The target is an aminoglycoside phosphotransferase domain-containing protein from Actinomycetes.

Target sequence: MTGMPRDLRTIDLGGVVLGEVLRVSDKSLLALGERDGLSVVIKVLLTDEEFWQAKFHHETRIYQAFARNPPPVRVPGLLHTNGHSVLVVEHIPGQPVDTERYPAQPLSTAALATVLDTVTAFAGWTPPPGVLAPVFDYPDRVERYYHSGFFDADDRAALHALLALTLPPWKANHGDPLPANLLLTEPSGCVLLDFEFTGLFLPGFDLALLRTLLVDTPGAHDAVDALVGEAEIEMPFLINQAIVLSRELRLHTELPDDEFRARRLAQLYPQWDAFRARLHRRR

Starting minibinder sequence: SEEAIREIERLRNAFLAGEIDSETAIDAIARILVDNSGDSEVVGSALSALGFVAASRGPFSSENYRR

Predicted complex (target, then binder):
Amino acid sequence: MTGMPRDLRTIDLGGVVLGEVLRVSDKSLLALGERDGLSVVIKVLLTDEEFWQAKFHHETRIYQAFARNPPPVRVPGLLHTNGHSVLVVEHIPGQPVDTERYPAQPLSTAALATVLDTVTAFAGWTPPPGVLAPVFDYPDRVERYYHSGFFDADDRAALHALLALTLPPWKANHGDPLPANLLLTEPSGCVLLDFEFTGLFLPGFDLALLRTLLVDTPGAHDAVDALVGEAEIEMPFLINQAIVLSRELRLHTELPDDEFRARRLAQLYPQWDAFRARLHRRR
Amino acid sequence: SEEAIREIERLRNAFLAGEIDSETAIDAIARILVDNSGDSEVVGSALSALGFVAASRGPFSSENYRR
């Protein structure tokens, strides 16, 4: 039985000479390199798990779509792929917003504005037909997290009532705009990275995730709320907050009970309580 | 080349034996990968070993939260 990790001994890196390894995860390696005299970033799939193979293939299709229909934000250019386990893209100089999922250092006012403008602008991308698909079955997600014990019966009922409304059309979202996937560039740009989860969402998913993660950046919650109000997407945004906060709570309650877990739950529970207060406030 | 491949195998085996943790093994193999980036046999060996050690990590990391 060959249910082992990928056999990479014969892998073809498309002429890339590897340099600094930026990250090794349970699914992929990310490294700097050089190809045809150009500085590049290379991503190599390290696992044969079906889920991650599908996500790698999806990201490949997204980069190909960017080349056909450029998004209204800067993304790395695609330079080479083998279609299944190797992606080579433009190296864009810059600094990630943070390496931590929940930055302890607040973003500057300028960085915050640039980050939020970038994810908002990405929602205006018109992709080639058939490239993006719905990422979530929202009613199924509500049911799953109700049965897992995160939503109570009143939460469940309120969320299904929101889902039954005529909501604004689904939009492109990055799907995973973690601080490490947001690259700040000179003089004041932001580049989106890592498109494994890019697809169609109810409006405001990326904003809901950033609102949750930027809990320690003064003004971030107000800035997101202002953008949500300006776009008139309060109802789909509330649904996306439900998805984000319940998932964050689940993942962090599954960690060992240590200082890291305690810190994350302290960052999440006040937001959870405020979200539920908003959810149950009738208009 | 042969020396680098032997060291990669030593590191993988040390991890399997519990003598070093997964992060130590990964960091050391990645350094060999970078130092030998022009040697296709070393590159292939290092990437295979990294995939093996990374797959053997615990089921949870911050990077996998979105599942």

Every structure and binding outcome described here comes from computation rather than experiment.

What does S62R, in the binder's fourth helix, do to the starting design? Predicted binding is improved, and this becomes the running best. Neither serine nor arginine holds a steady target contact here, but the pose shifts. Binder L47 gains packing against target I11 and binder A54 against target S25, while binder R66 leaves target F197. The benefit may therefore come from how the whole binder sits.

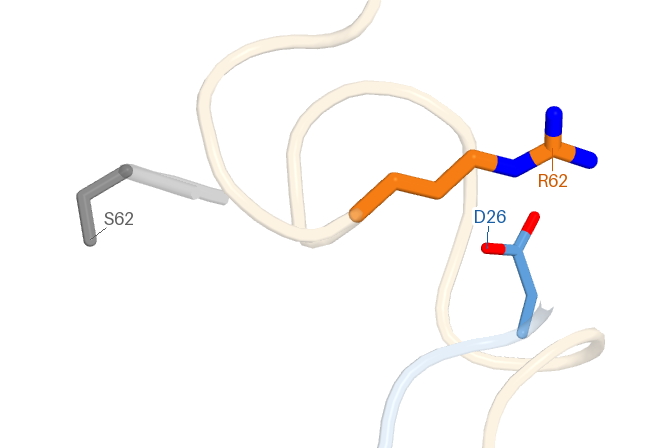
S62R near target D26, with the old binder laid onto the new pose, the old side chain gray, the new one orange and target residues blue. In every panel, a dashed line is a polar contact in that particular model; the text counts only contacts that most of the models share.

How does the running best respond to R57E together with R67Q? The design ranks worse. In the third helix, R57 donates a hydrogen bond to the backbone of target V24, whereas glutamate, a shorter side chain that normally only accepts such bonds, finds no steady partner. Terminal residue 67 goes from grazing target D176 to grazing R141, R247 and R250, and the pose moves. The lost bond is a plausible cause, though the two mutations cannot be separated.

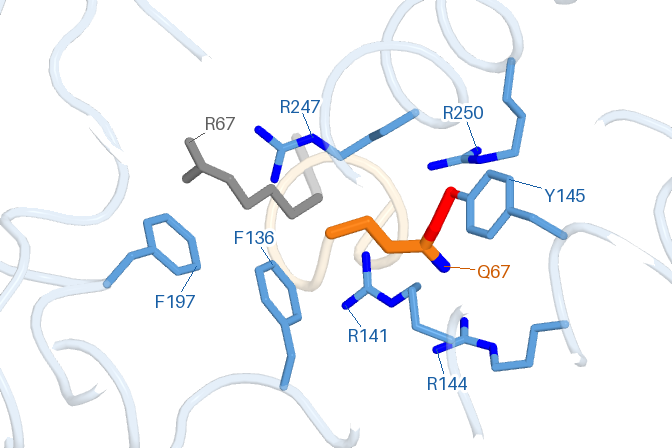
R67Q among target residues including R141, F197, R247 and R250.

What about G44F and F52Y, both in the third helix? Predicted binding is unchanged, and neither is kept. Glycine 44 brushes target L8 and R9, and the much larger phenylalanine merely brushes M4 and R9. Tyrosine 52 rests on target M1, as phenylalanine does. Binder V34 gains target L18, but L47 loses L8 and I11, so gains and losses may cancel.

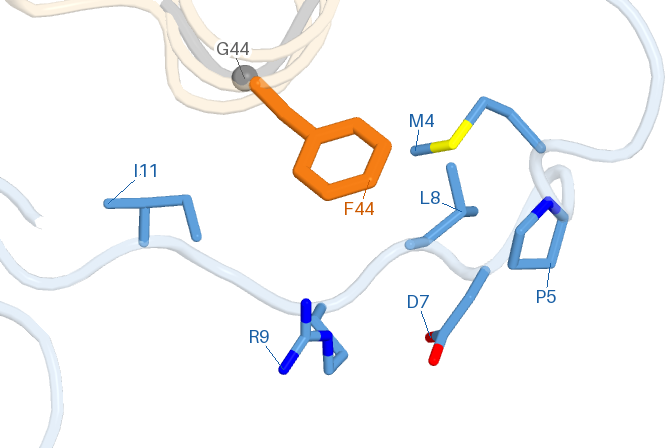
G44F beside target M4, L8, R9 and I11.

What happens when F52T is paired with N64Q? The modelled interaction gets weaker. Threonine gives up the ring's packing on target M1 and only skims P5. In the fourth helix, residue 64 goes from no steady contact to a light touch on target L251. The pose shifts, binder R67 picks up target F51, and the L47–I11 and A54–S25 contacts disappear. Threonine may be too small for this spot, but N64Q could share the responsibility.

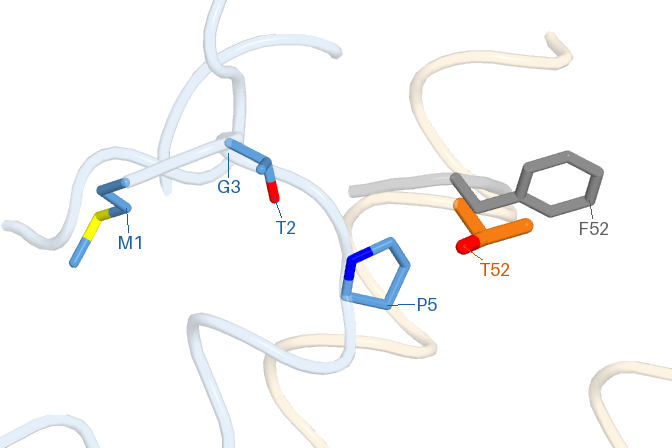
F52T next to target M1, T2, G3 and P5.

How does S56Q, late in the third helix, compare? It ranks about the same and is set aside. Serine grazes target M1, and the longer glutamine grazes T2 instead. Binder R66 gains a hydrogen bond to the backbone of target T99, with no evident benefit. Position 56 seems to lie at the fringe of the interface, where either polar side chain will do.

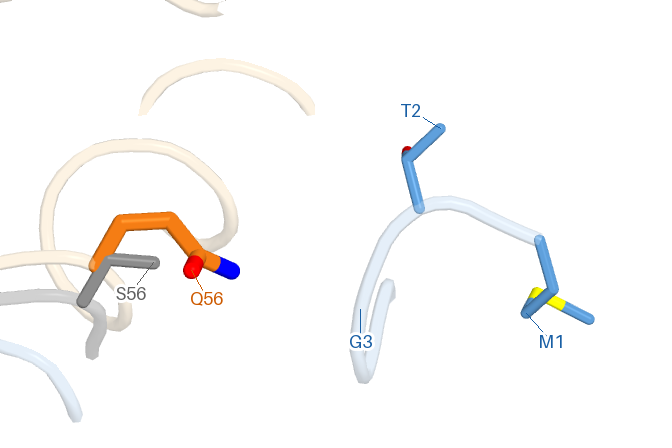
S56Q alongside target M1, T2 and G3.

What comes of F60Y, in the loop between the third and fourth helices? Predicted binding holds level, so phenylalanine stays. The original ring lies against target L255, while tyrosine lies against the neighbouring E254. Both offer a broad aromatic face, and the added hydroxyl apparently earns nothing.

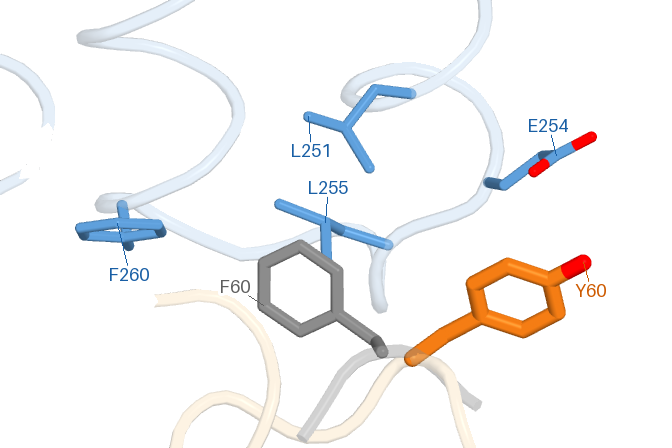
F60Y with target L251, E254, L255 and F260.

Where does R62A leave the design? It is expected to be a weaker binder. Neither arginine nor alanine has a steady target contact, yet binder L47 loses target I11 and binder A54 loses S25, the very contacts that arrived with S62R. Arginine now outranks both serine and alanine, which suggests that its length or charge supports the pose, although its own contacts do not show how.

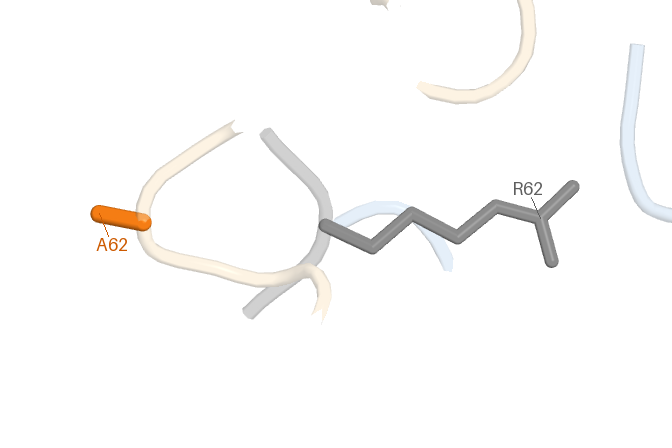
R62A, with the old binder laid onto the new pose and no target residue close enough to draw.

And R66L, further along the fourth helix? This mutation is predicted to diminish binding. Residue 66 has no steady partner before or after, so local contacts offer no explanation. The losses are elsewhere: binder L47, A54 and F60 let go of target I11, S25 and L255, respectively. Trading a positive side chain for a hydrophobic one may unsettle the binder's placement.

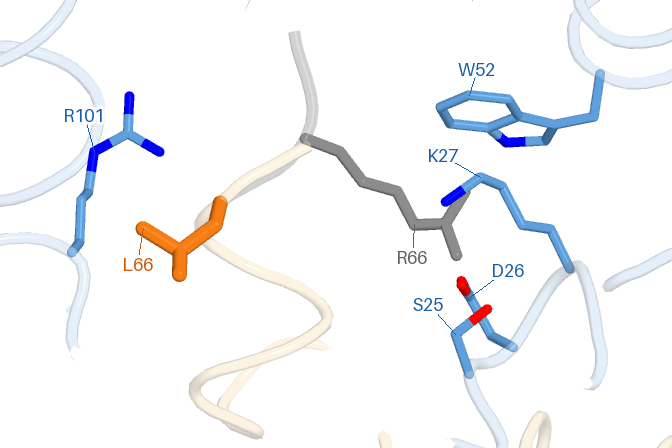
R66L near target D26, K27, W52 and R101.

What follows from combining F52W with E63L? The design ranks worse. Tryptophan rests on target P5 in place of M1, and residue 63, previously without a steady contact, just reaches target L255. The pose changes, bringing binder R66 onto target F197 and R67 onto F51, while L47 loses target L46, A54 loses S25 and F60 loses L255. Either the bulkier ring or the loss of the fourth helix's glutamate could be behind this.

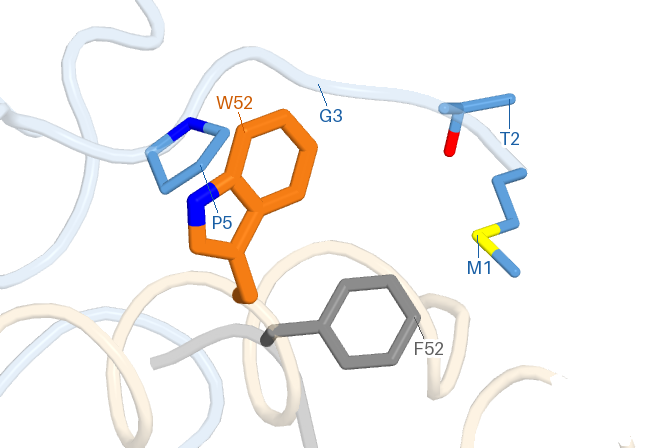
F52W beside target M1, T2, G3 and P5.

What is the effect of S40Q, at the start of the third helix? The modelled interaction is about as strong as before, and the mutation is dropped. Serine only brushes target R9, whereas glutamine packs against T10 and makes a hydrogen bond to the backbone of I11. Binder F60, meanwhile, loses target L255. A longer side chain can evidently engage this loop, but new contacts alone do not guarantee a better rank.

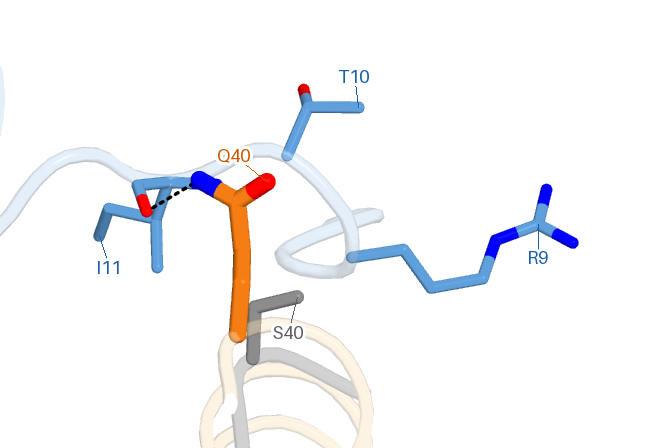
S40Q against target R9, T10 and I11.

How do R12K and F52M fare together? Predicted binding is unchanged, so neither is carried forward. Residue 12, in the first helix, keeps its charge and has no steady target contact in either form. Methionine 52 packs against target P5 instead of M1, and binder N64 gains contact with target D26. Position 52 appears not to need a ring, perhaps because flexible methionine supplies enough nonpolar surface.

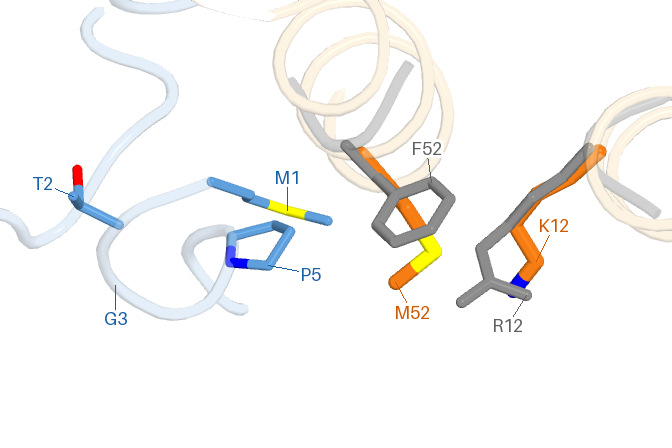
The design carrying F52M and R12K, with target M1, T2, G3 and P5.

What if F60Y is accompanied by A17R? The design ranks level with the running best, which stays in place. Position 17, in the first helix, has no steady target contact as alanine or arginine. Tyrosine 60 now settles on target P256, where phenylalanine uses L255. With two different partners in two designs, tyrosine suggests a loose fit for the ring along this stretch of the target.

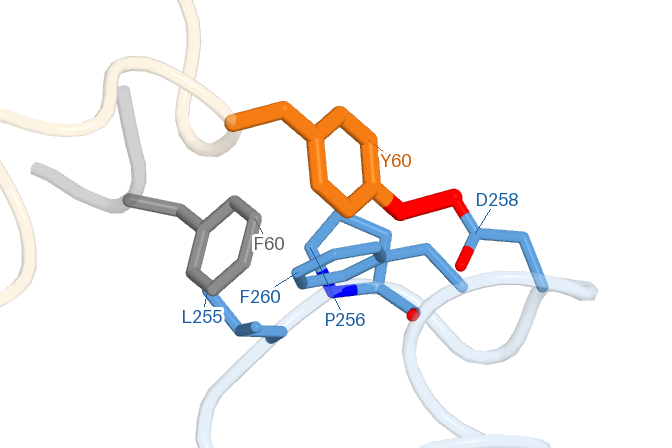
F60Y near target L255, P256, D258 and F260, with the old binder laid onto the new pose.

How does V34E, in the second helix, turn out? Predicted binding is reduced. Valine sits against target G19, while glutamate reaches E20 and V21 and hydrogen bonds to the V21 backbone. Despite that bond, the L47–I11 and A54–S25 contacts are lost. A compact nonpolar residue probably fits better over the glycine, and a carboxylate may be costly to bury near another glutamate.

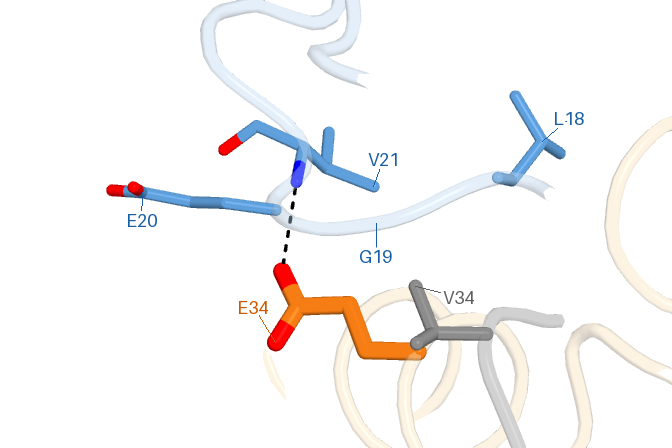
V34E over target L18, G19, E20 and V21.

What do S40E and V43A do together in the third helix? The design is expected to be a stronger binder, and it becomes the running best. Where serine brushes target R9, glutamate lies along T10, I11 and D12, and its backbone hydrogen bonds to that of I11, despite the like charge of D12 nearby. Residue 43 only grazes target I11 and L13, whether valine or alanine. Binder V34 gains target L18, while L47 loses L8 and F60 loses L255.

The smaller alanine may let the helix settle against this loop. However, S40Q also engages T10 and I11 without improving the rank, and neither new mutation is tested alone, so the credit belongs to the pair.

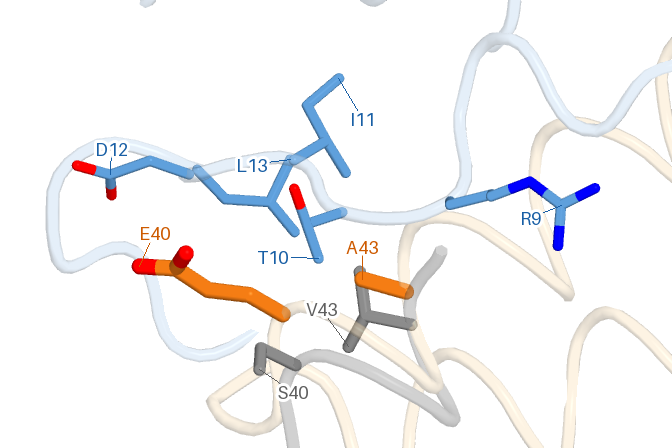
S40E and V43A beside target R9, T10, I11, D12 and L13.

What does L47F, in the middle of the third helix, make of this running best? The modelled interaction gets weaker. Leucine packs against target I11, L29, V44 and L46, and phenylalanine keeps all of these while adding L13. The contacts alone do not explain the drop, but a rigid ring may crowd a hydrophobic pocket that leucine already fills well.

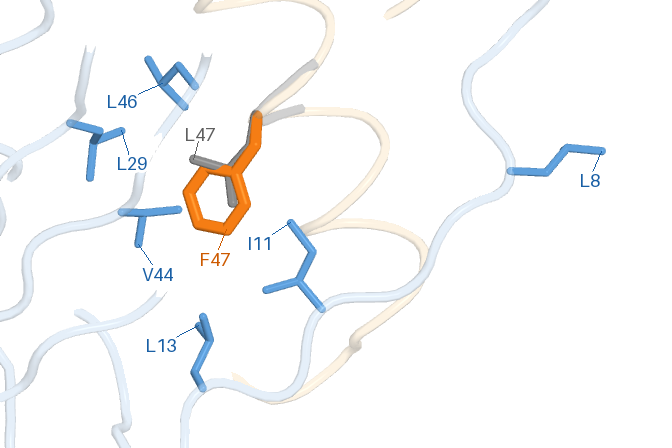
L47F among target L8, I11, L13, L29, V44 and L46.

The best design overall carries S40E, V43A and S62R. It ranks far better than the starting design, and its interface is predicted with confidence.

Final sequence: SEEAIREIERLRNAFLAGEIDSETAIDAIARILVDNSGDEEVAGSALSALGFVAASRGPFSRENYRR

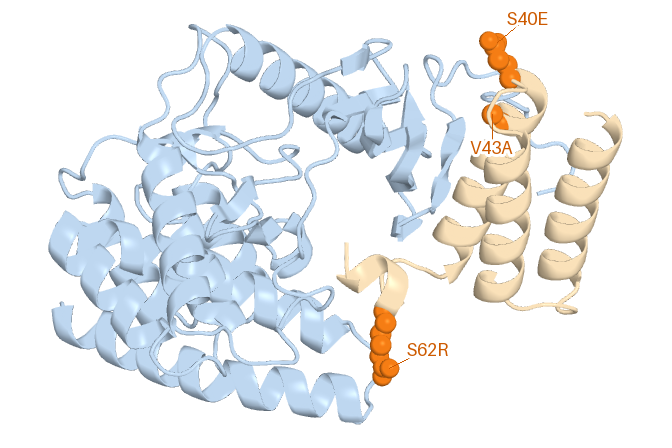
The whole final complex, with the target pale blue, the binder pale orange and the side chains that differ from the start as orange spheres.

So what does this target want from a binder? The predictions favor a nonpolar face on the second helix, with binder I26, A30, L33 and V34 covering target V24, V21, L18 and G19, and S37 bonding to the L18 backbone. On the third helix, they favor leucine at 47 for the hydrophobic pocket, and glutamate at 40 together with alanine at 43 beside target residues 10 to 13. Binder A54 rests on target S25, and R57 bonds to the V24 backbone. Phenylalanine, tyrosine or methionine appears acceptable at 52, as does either phenylalanine or tyrosine at 60.

On the fourth helix, the predictions favor arginine at 62 and 66. In the final model these form salt bridges with target D258 and E100, respectively, although neither has a steady partner in the earlier comparisons. Between them, binder Y65 packs against target R101, L251, H252 and F260 and hydrogen bonds to H252 and R264, a role that suits a polar aromatic, though no mutation tests it.

The predictions disfavor glutamate at 34, phenylalanine at 47, serine or alanine at 62 and leucine at 66. R57E, F52T and F52W also deserve caution, although each ranks worse only in the company of a second mutation.